Swaps in a nanobody against antibiotic biosynthesis monooxygenase

The target is antibiotic biosynthesis monooxygenase from Gammaproteobacteria.

Target sequence: MIYVTAELQIKPEVDLIQAKQQIQTFCSDMESEVGCVQATATYDVEDERRVILWERYQDQAAIEAHFAMPHTQAFIALGLTELVKATNSRF

Starting nanobody (VHH), numbered sequentially along the chain: QVQLVESGGGLVQAGGSLRLSCAASGIISSIFFMGWYRQAPGKERELVAGITLSSGSTYYADSVKGRFTISRDNAKNTVYLQMNSLKPEDTAVYYCAAMRYYSYSYDYWGQGTQVTVSS

All structures and binding outcomes here are computed predictions, and none is a measurement.

1. The modeled complex suggests that swapping S to A at position 55, in the binder's CDR2, leaves binding about the same as in the starting design. Serine hydrogen-bonds to target E64. Alanine has no hydroxyl, but it still rests against E64 and bonds to it through the backbone, so the hydroxyl appears dispensable. The starting design remains the current lead.

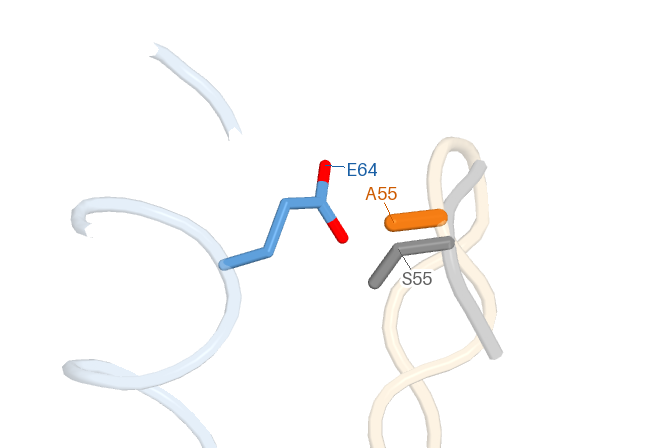
S to A at binder position 55 beside target E64, with the old side chain gray, the new one orange and target residues blue. In every panel, a dashed line is a polar contact in that particular model; the text goes by what most predictions agree on, which may be fewer bonds.

2. Once Y to V is made at position 102, in CDR3, the binder is predicted to grip the target far more loosely than the current lead does. Tyrosine reaches target V4, I63, F67, A86 and N88, hydrogen-bonding to the last. Valine keeps only F67 and A86. Binder T52 also loses its bond to target E64, and binder Y104 its contact with target F75. This wider disturbance may matter more than the missing ring. The swap is dropped.

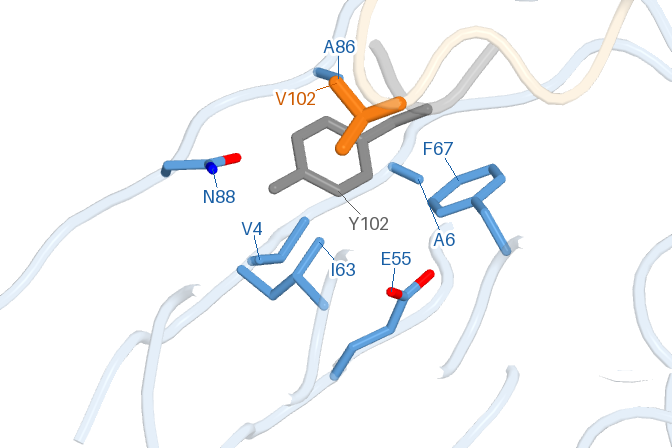
Y to V at binder position 102, with target V4, I63, F67, A86 and N88.

3. Should T to H at position 52, Y to A at 59 and Y to S at 106 be made together, predicted recognition of the target continues about unaltered. Binder position 52 trades its hydrogen bond to target E64 for contact with A68. Alanine gives up tyrosine's contacts with target A68, P70 and Q73, and serine loses the bond to Q73. New contacts, including binder F32 with target I76 and binder R100 with target L83, may compensate. The current lead stays.

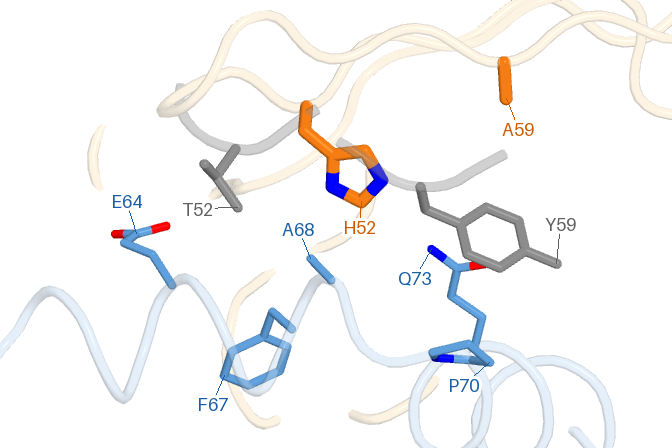
T to H at binder position 52 and Y to A at 59, with target E64, A68, P70 and Q73.

4. F to Y at position 33, in CDR1, yields a far looser binder in the prediction. Both rings lie against target F67 and Q73, and tyrosine adds A68, so the contacts do not explain the drop. One possibility is that the hydroxyl is partly buried without a hydrogen-bond partner. Phenylalanine stays.

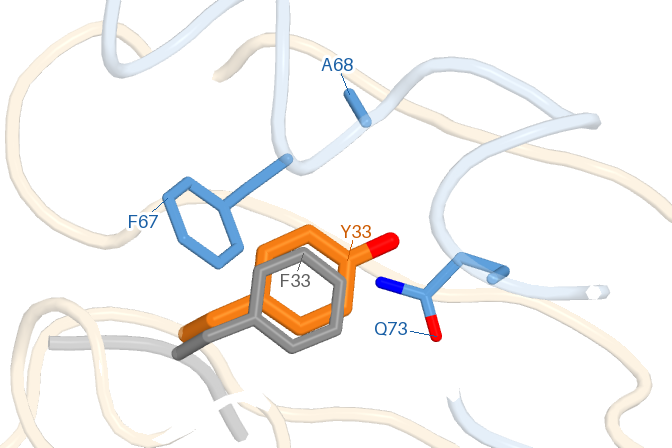
F to Y at binder position 33, with target F67, A68 and Q73.

5. The modeled complex suggests that S to V at position 57, in CDR2, tightens binding relative to the current lead. Serine only grazes target E64, A65 and A68, whereas valine settles against A68. A small nonpolar side chain plausibly suits that alanine's methyl group, although binder S55 loses some packing against target E64. This variant becomes the current lead.

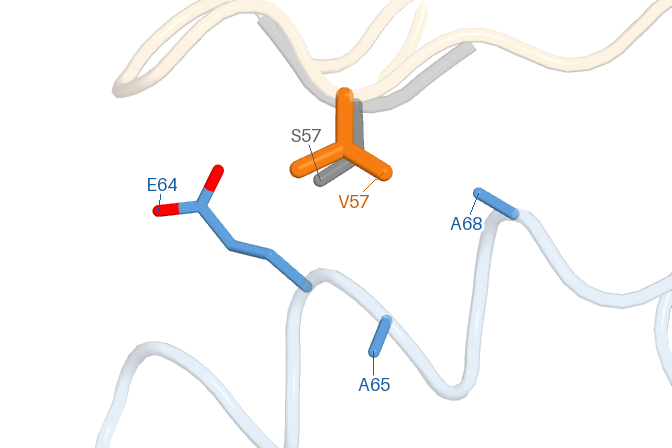
S to V at binder position 57, with target E64, A65 and A68.

6. Once S to K at position 55, Y to L at 102 and Y to F at 104 are made, the binder is expected to hold the target far more loosely. Lysine lies along target A61 and E64, while leucine keeps only target F67 and A86. Binder Y104 fills a largely hydrophobic pocket and hydrogen-bonds to target E55 and H66. Phenylalanine cannot make those bonds and retains only target L8, F26 and I76. The missing hydroxyl is a likely contributor, but the swaps are not separated here. All are dropped.

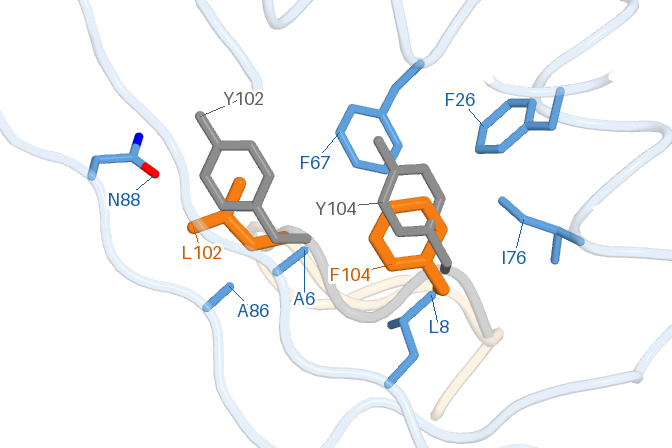
Y to F at binder position 104 and Y to L at 102, with target L8, F26, F67, I76 and A86.

7. Should S to I be made at position 30, in CDR1, recognition is predicted to stay about the same. Neither side chain makes lasting contact with the target, so the added hydrophobic surface has no evident partner. The current lead is unchanged.

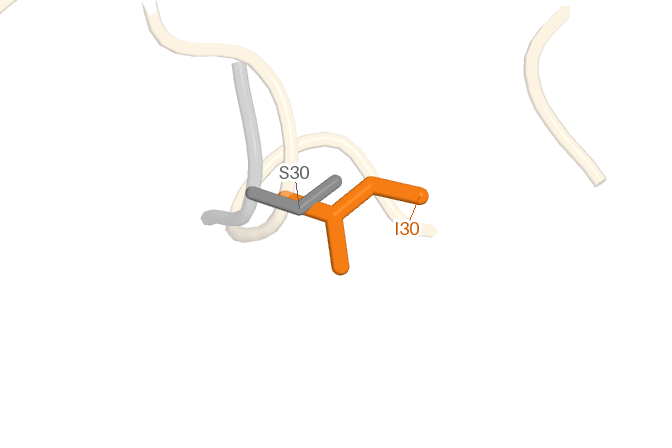
S to I at binder position 30, with no target residue close enough to be drawn.

8. S to I at position 30, S to G at 55 and Y to N at 102 together yield a tighter predicted binder. Isoleucine again stays clear of the target. Glycine keeps the backbone bond to target E64, and asparagine retains only target A86 from tyrosine's broad footprint. These reduced contacts do not explain the gain, though glycine and asparagine may favor useful loop conformations. Position 30 made little difference alone, but neither other swap is isolated. All three enter the current lead.

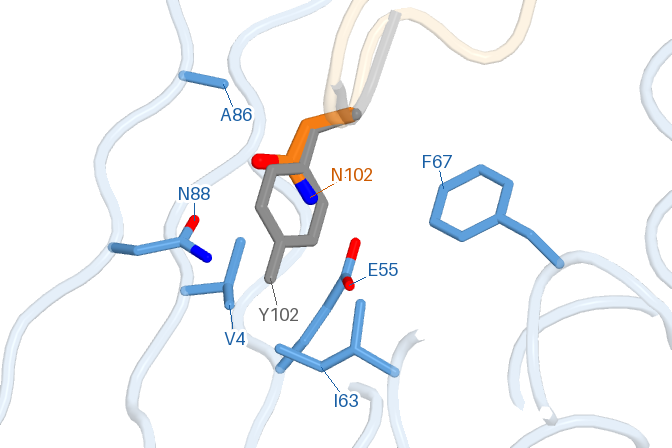
Y to N at binder position 102, with target V4, I63, F67, A86 and N88.

9. The modeled complex suggests that Y to W at position 106, in CDR3, greatly loosens binding. Tyrosine hydrogen-bonds to target Q73 and leans on I76, while tryptophan only brushes them. Binder F33 loses target Q73 as well. Since serine was tolerated here in variant 3, alongside other swaps, poor fit of the larger ring is a likelier cause than the lost bond alone. Tyrosine stays.

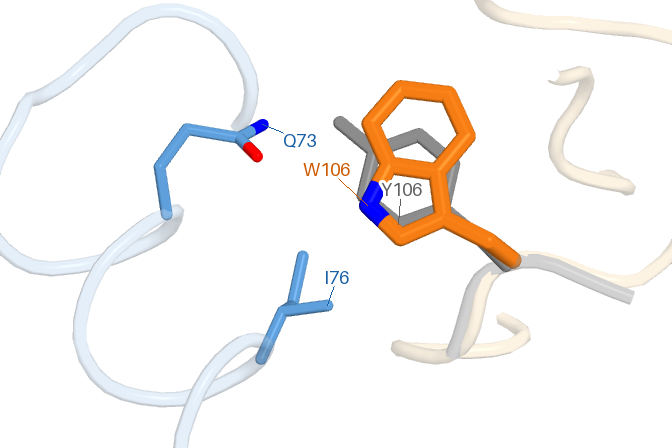
Y to W at binder position 106, with target Q73 and I76.

10. Once Y to M is made at position 104, the predicted grip is far looser than the current lead's. Methionine still meets target F26, F67, F75 and I76, but loses L8, L53 and T72, along with the hydrogen bonds to E55 and H66. A flexible, nonpolar side chain seems to serve only part of this pocket. The swap is dropped.

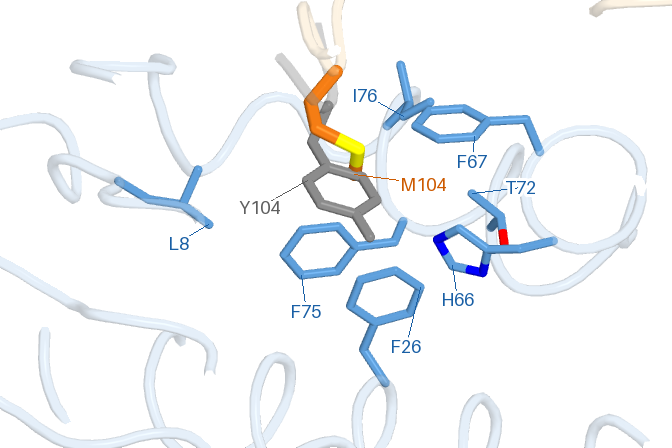
Y to M at binder position 104, with target L8, F26, H66, F67, F75 and I76.

11. Should T to R at position 52, R to K at 100 and N to T at 102 be made, recognition is expected to deteriorate sharply. In the current lead, binder T52 bonds to target E64, binder R100 skims target L83, and binder N102 touches target A86. The variant cannot be placed reliably on the target, so its contacts cannot be read and no single swap can be blamed. None is kept.

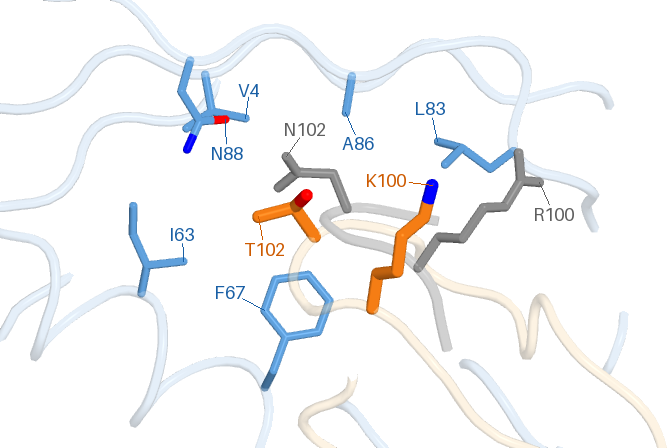
N to T at binder position 102 and R to K at 100, with target F67, L83, A86 and N88.

12. Y to H at position 104 yields a much looser binder in the model. Histidine keeps the hydrogen bond to target H66 and contact with F26, F67 and I76. It misses the bond to target E55 and the contacts with L8, L53, T72 and F75. As with phenylalanine and methionine, the pocket appears to need both tyrosine's ring and its far-reaching hydroxyl. Tyrosine stays.

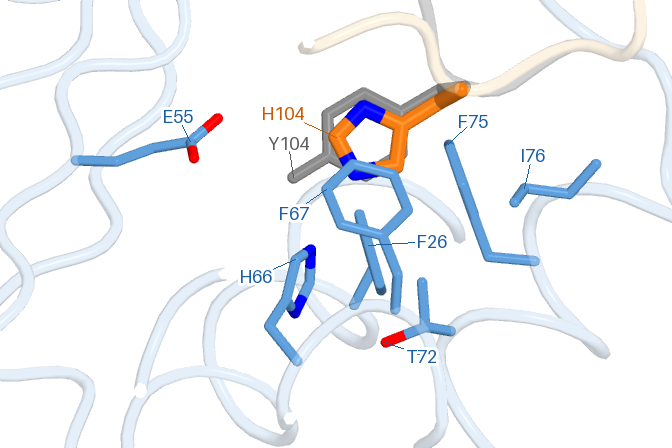
Y to H at binder position 104, with target F26, E55, H66, F67 and I76.

13. The modeled complex suggests that Y to R at position 59, N to L at 102 and Y to M at 104 together weaken binding severely. The swaps replace side chains that meet target A68, P70 and Q73, target A86, and the pocket, respectively. No dependable arrangement of the complex emerges. Methionine at 104 was costly alone and could account for much of this. The current lead stays.

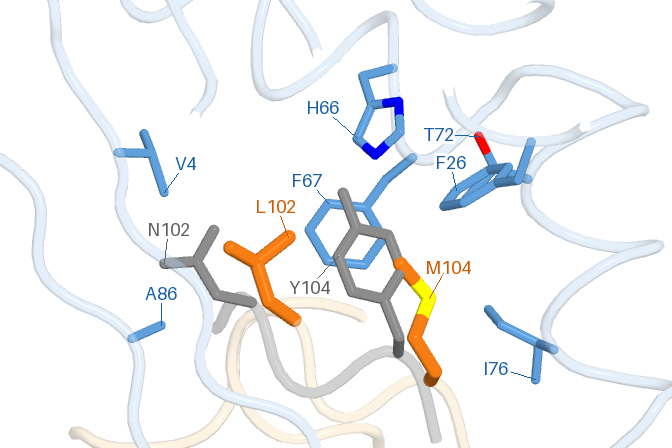
Y to M at binder position 104 and N to L at 102, with target F26, H66, F67, I76 and A86.

14. Once F to M is made at position 33, the binder is predicted to grip about as tightly as the current lead does. Methionine keeps contact with target F67 and gives up Q73. Taken with the tyrosine variant, this suggests that nonpolar character matters more here than an aromatic ring. The swap is not carried forward.

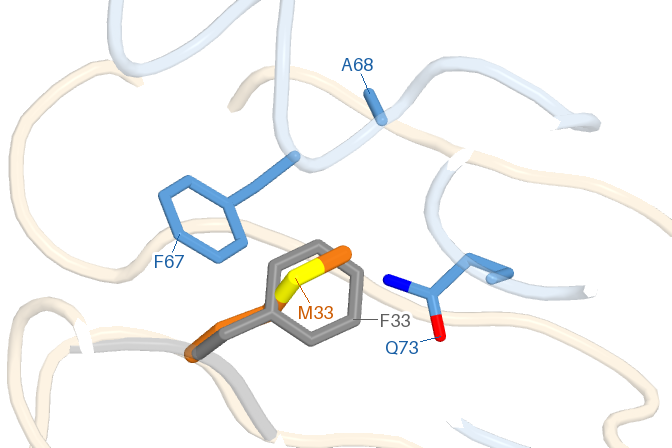
F to M at binder position 33, with target F67, A68 and Q73.

15. Should Y to P be made at position 101, in CDR3, predicted recognition improves. Tyrosine hydrogen-bonds to target Q60, while proline lies only lightly against target L83 and A86, so contacts do not account for the gain. Proline restricts the backbone and may hold the loop in a shape that suits the site. This variant becomes the current lead.

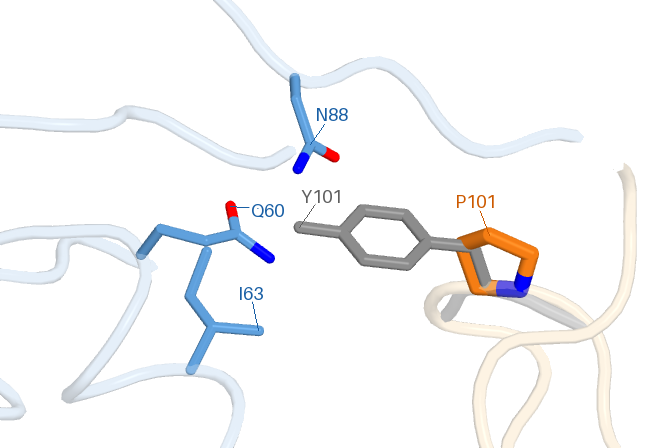
Y to P at binder position 101, with target Q60, I63 and N88.

16. T to I at position 52, in CDR2, yields a looser predicted binder. Isoleucine still touches target E64 but cannot hydrogen-bond to it, and binder G55 loses its backbone bond there too. New bonds form from binder S54 to target E64 and from binder N102 to target N88, apparently without compensating. Polar histidine was tolerated in variant 3, among other swaps, so the trouble may be a nonpolar group beside the carboxylate. Threonine stays.

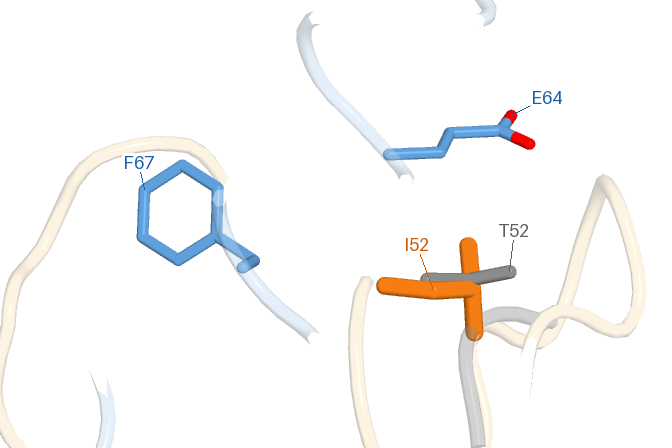
T to I at binder position 52, with target E64 and F67.

17. The modeled complex suggests that F to S at position 32, V to K at 57 and S to Q at 103 greatly loosen binding. In the current lead, binder F32 covers target E64 and F67, binder V57 meets target A68, and binder S103 meets target L83. The variant's placement is too uncertain to reveal new contacts. Losing nonpolar surface at 32 and 57 is a plausible cause, though untested separately. All are dropped.

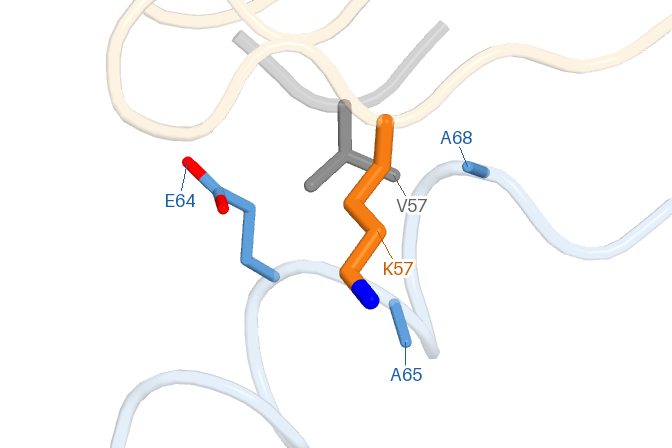
V to K at binder position 57, with target E64, A65 and A68.

18. Once S to G at position 54, V to T at 57 and N to Y at 102 are made, the binder is expected to grip more loosely than the current lead does. Position 54 remains at the fringe of target E64. Threonine keeps target A68 and adds a hydrogen bond to E64. Tyrosine regains target V4, I63, F67 and N88, though without its earlier bond to N88. The richer contacts do not explain the decline, and no swap is isolated. None is kept.

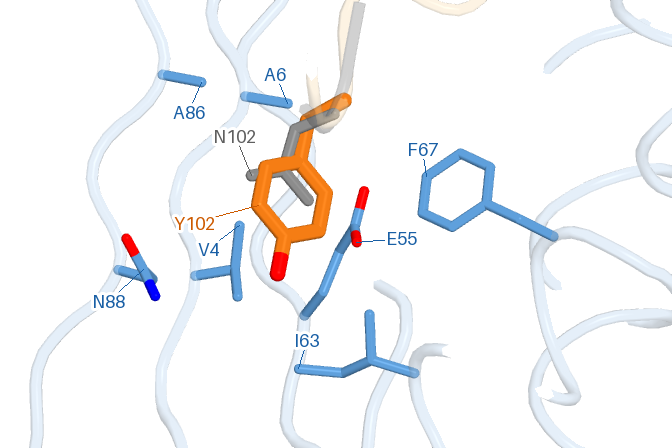
N to Y at binder position 102, with target V4, I63, F67, A86 and N88.

19. Should T to L be made at position 58, in CDR2, recognition is predicted to deteriorate greatly. Both side chains make only glancing contact with target A68. The variant even gains hydrogen bonds to target E64 and N88 through binder S54 and N102, so contacts leave the result unexplained. Threonine, being beta-branched, may better support the local backbone. The current lead stays.

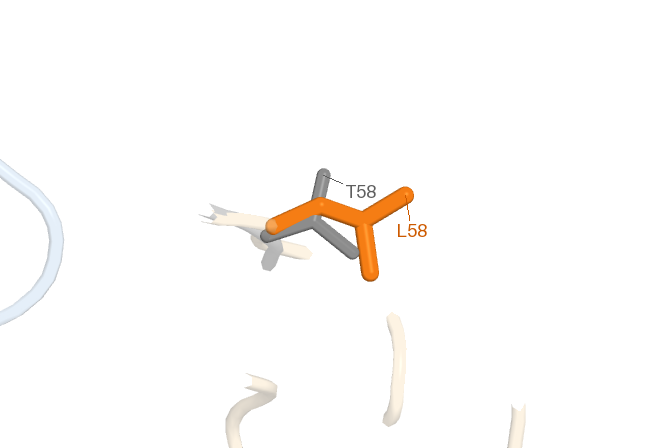
T to L at binder position 58, with no target residue near enough to be drawn.

The best design overall is variant 15, predicted to bind far better than the starting nanobody and with a confidently modeled interface. It carries S to I at position 30, S to G at 55, S to V at 57, Y to P at 101 and Y to N at 102.

Final sequence: QVQLVESGGGLVQAGGSLRLSCAASGIISIIFFMGWYRQAPGKERELVAGITLSGGVTYYADSVKGRFTISRDNAKNTVYLQMNSLKPEDTAVYYCAAMRPNSYSYDYWGQGTQVTVSS

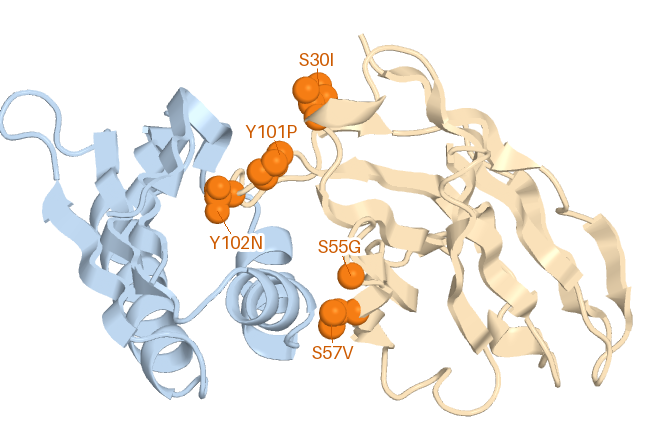
The whole final complex, with the target pale blue, the binder pale orange and side chains that differ from the start as orange spheres.

For this target, the predictions favor tyrosine at binder position 104 above all. It fills the pocket lined by target L8, F26, L53, F67, T72, F75 and I76 while hydrogen-bonding to E55 and H66, and every variant replacing it fares far worse. Around it, binder F32, F33 and M99 cover target F67, binder Y59 lies over target A68, P70 and Q73, and binder Y106 bonds to target Q73.

The predictions also favor a nonpolar side chain at binder position 33, valine at 57 against target A68, and threonine at 52 with the backbone of 55 to engage target E64. In CDR3 they favor proline at 101, with asparagine at 102 supported only in combination with other swaps. They disfavor tyrosine at 33, isoleucine at 52, leucine at 58, valine at 102 and tryptophan at 106. Added contacts alone are a poor guide to predicted binding at this site.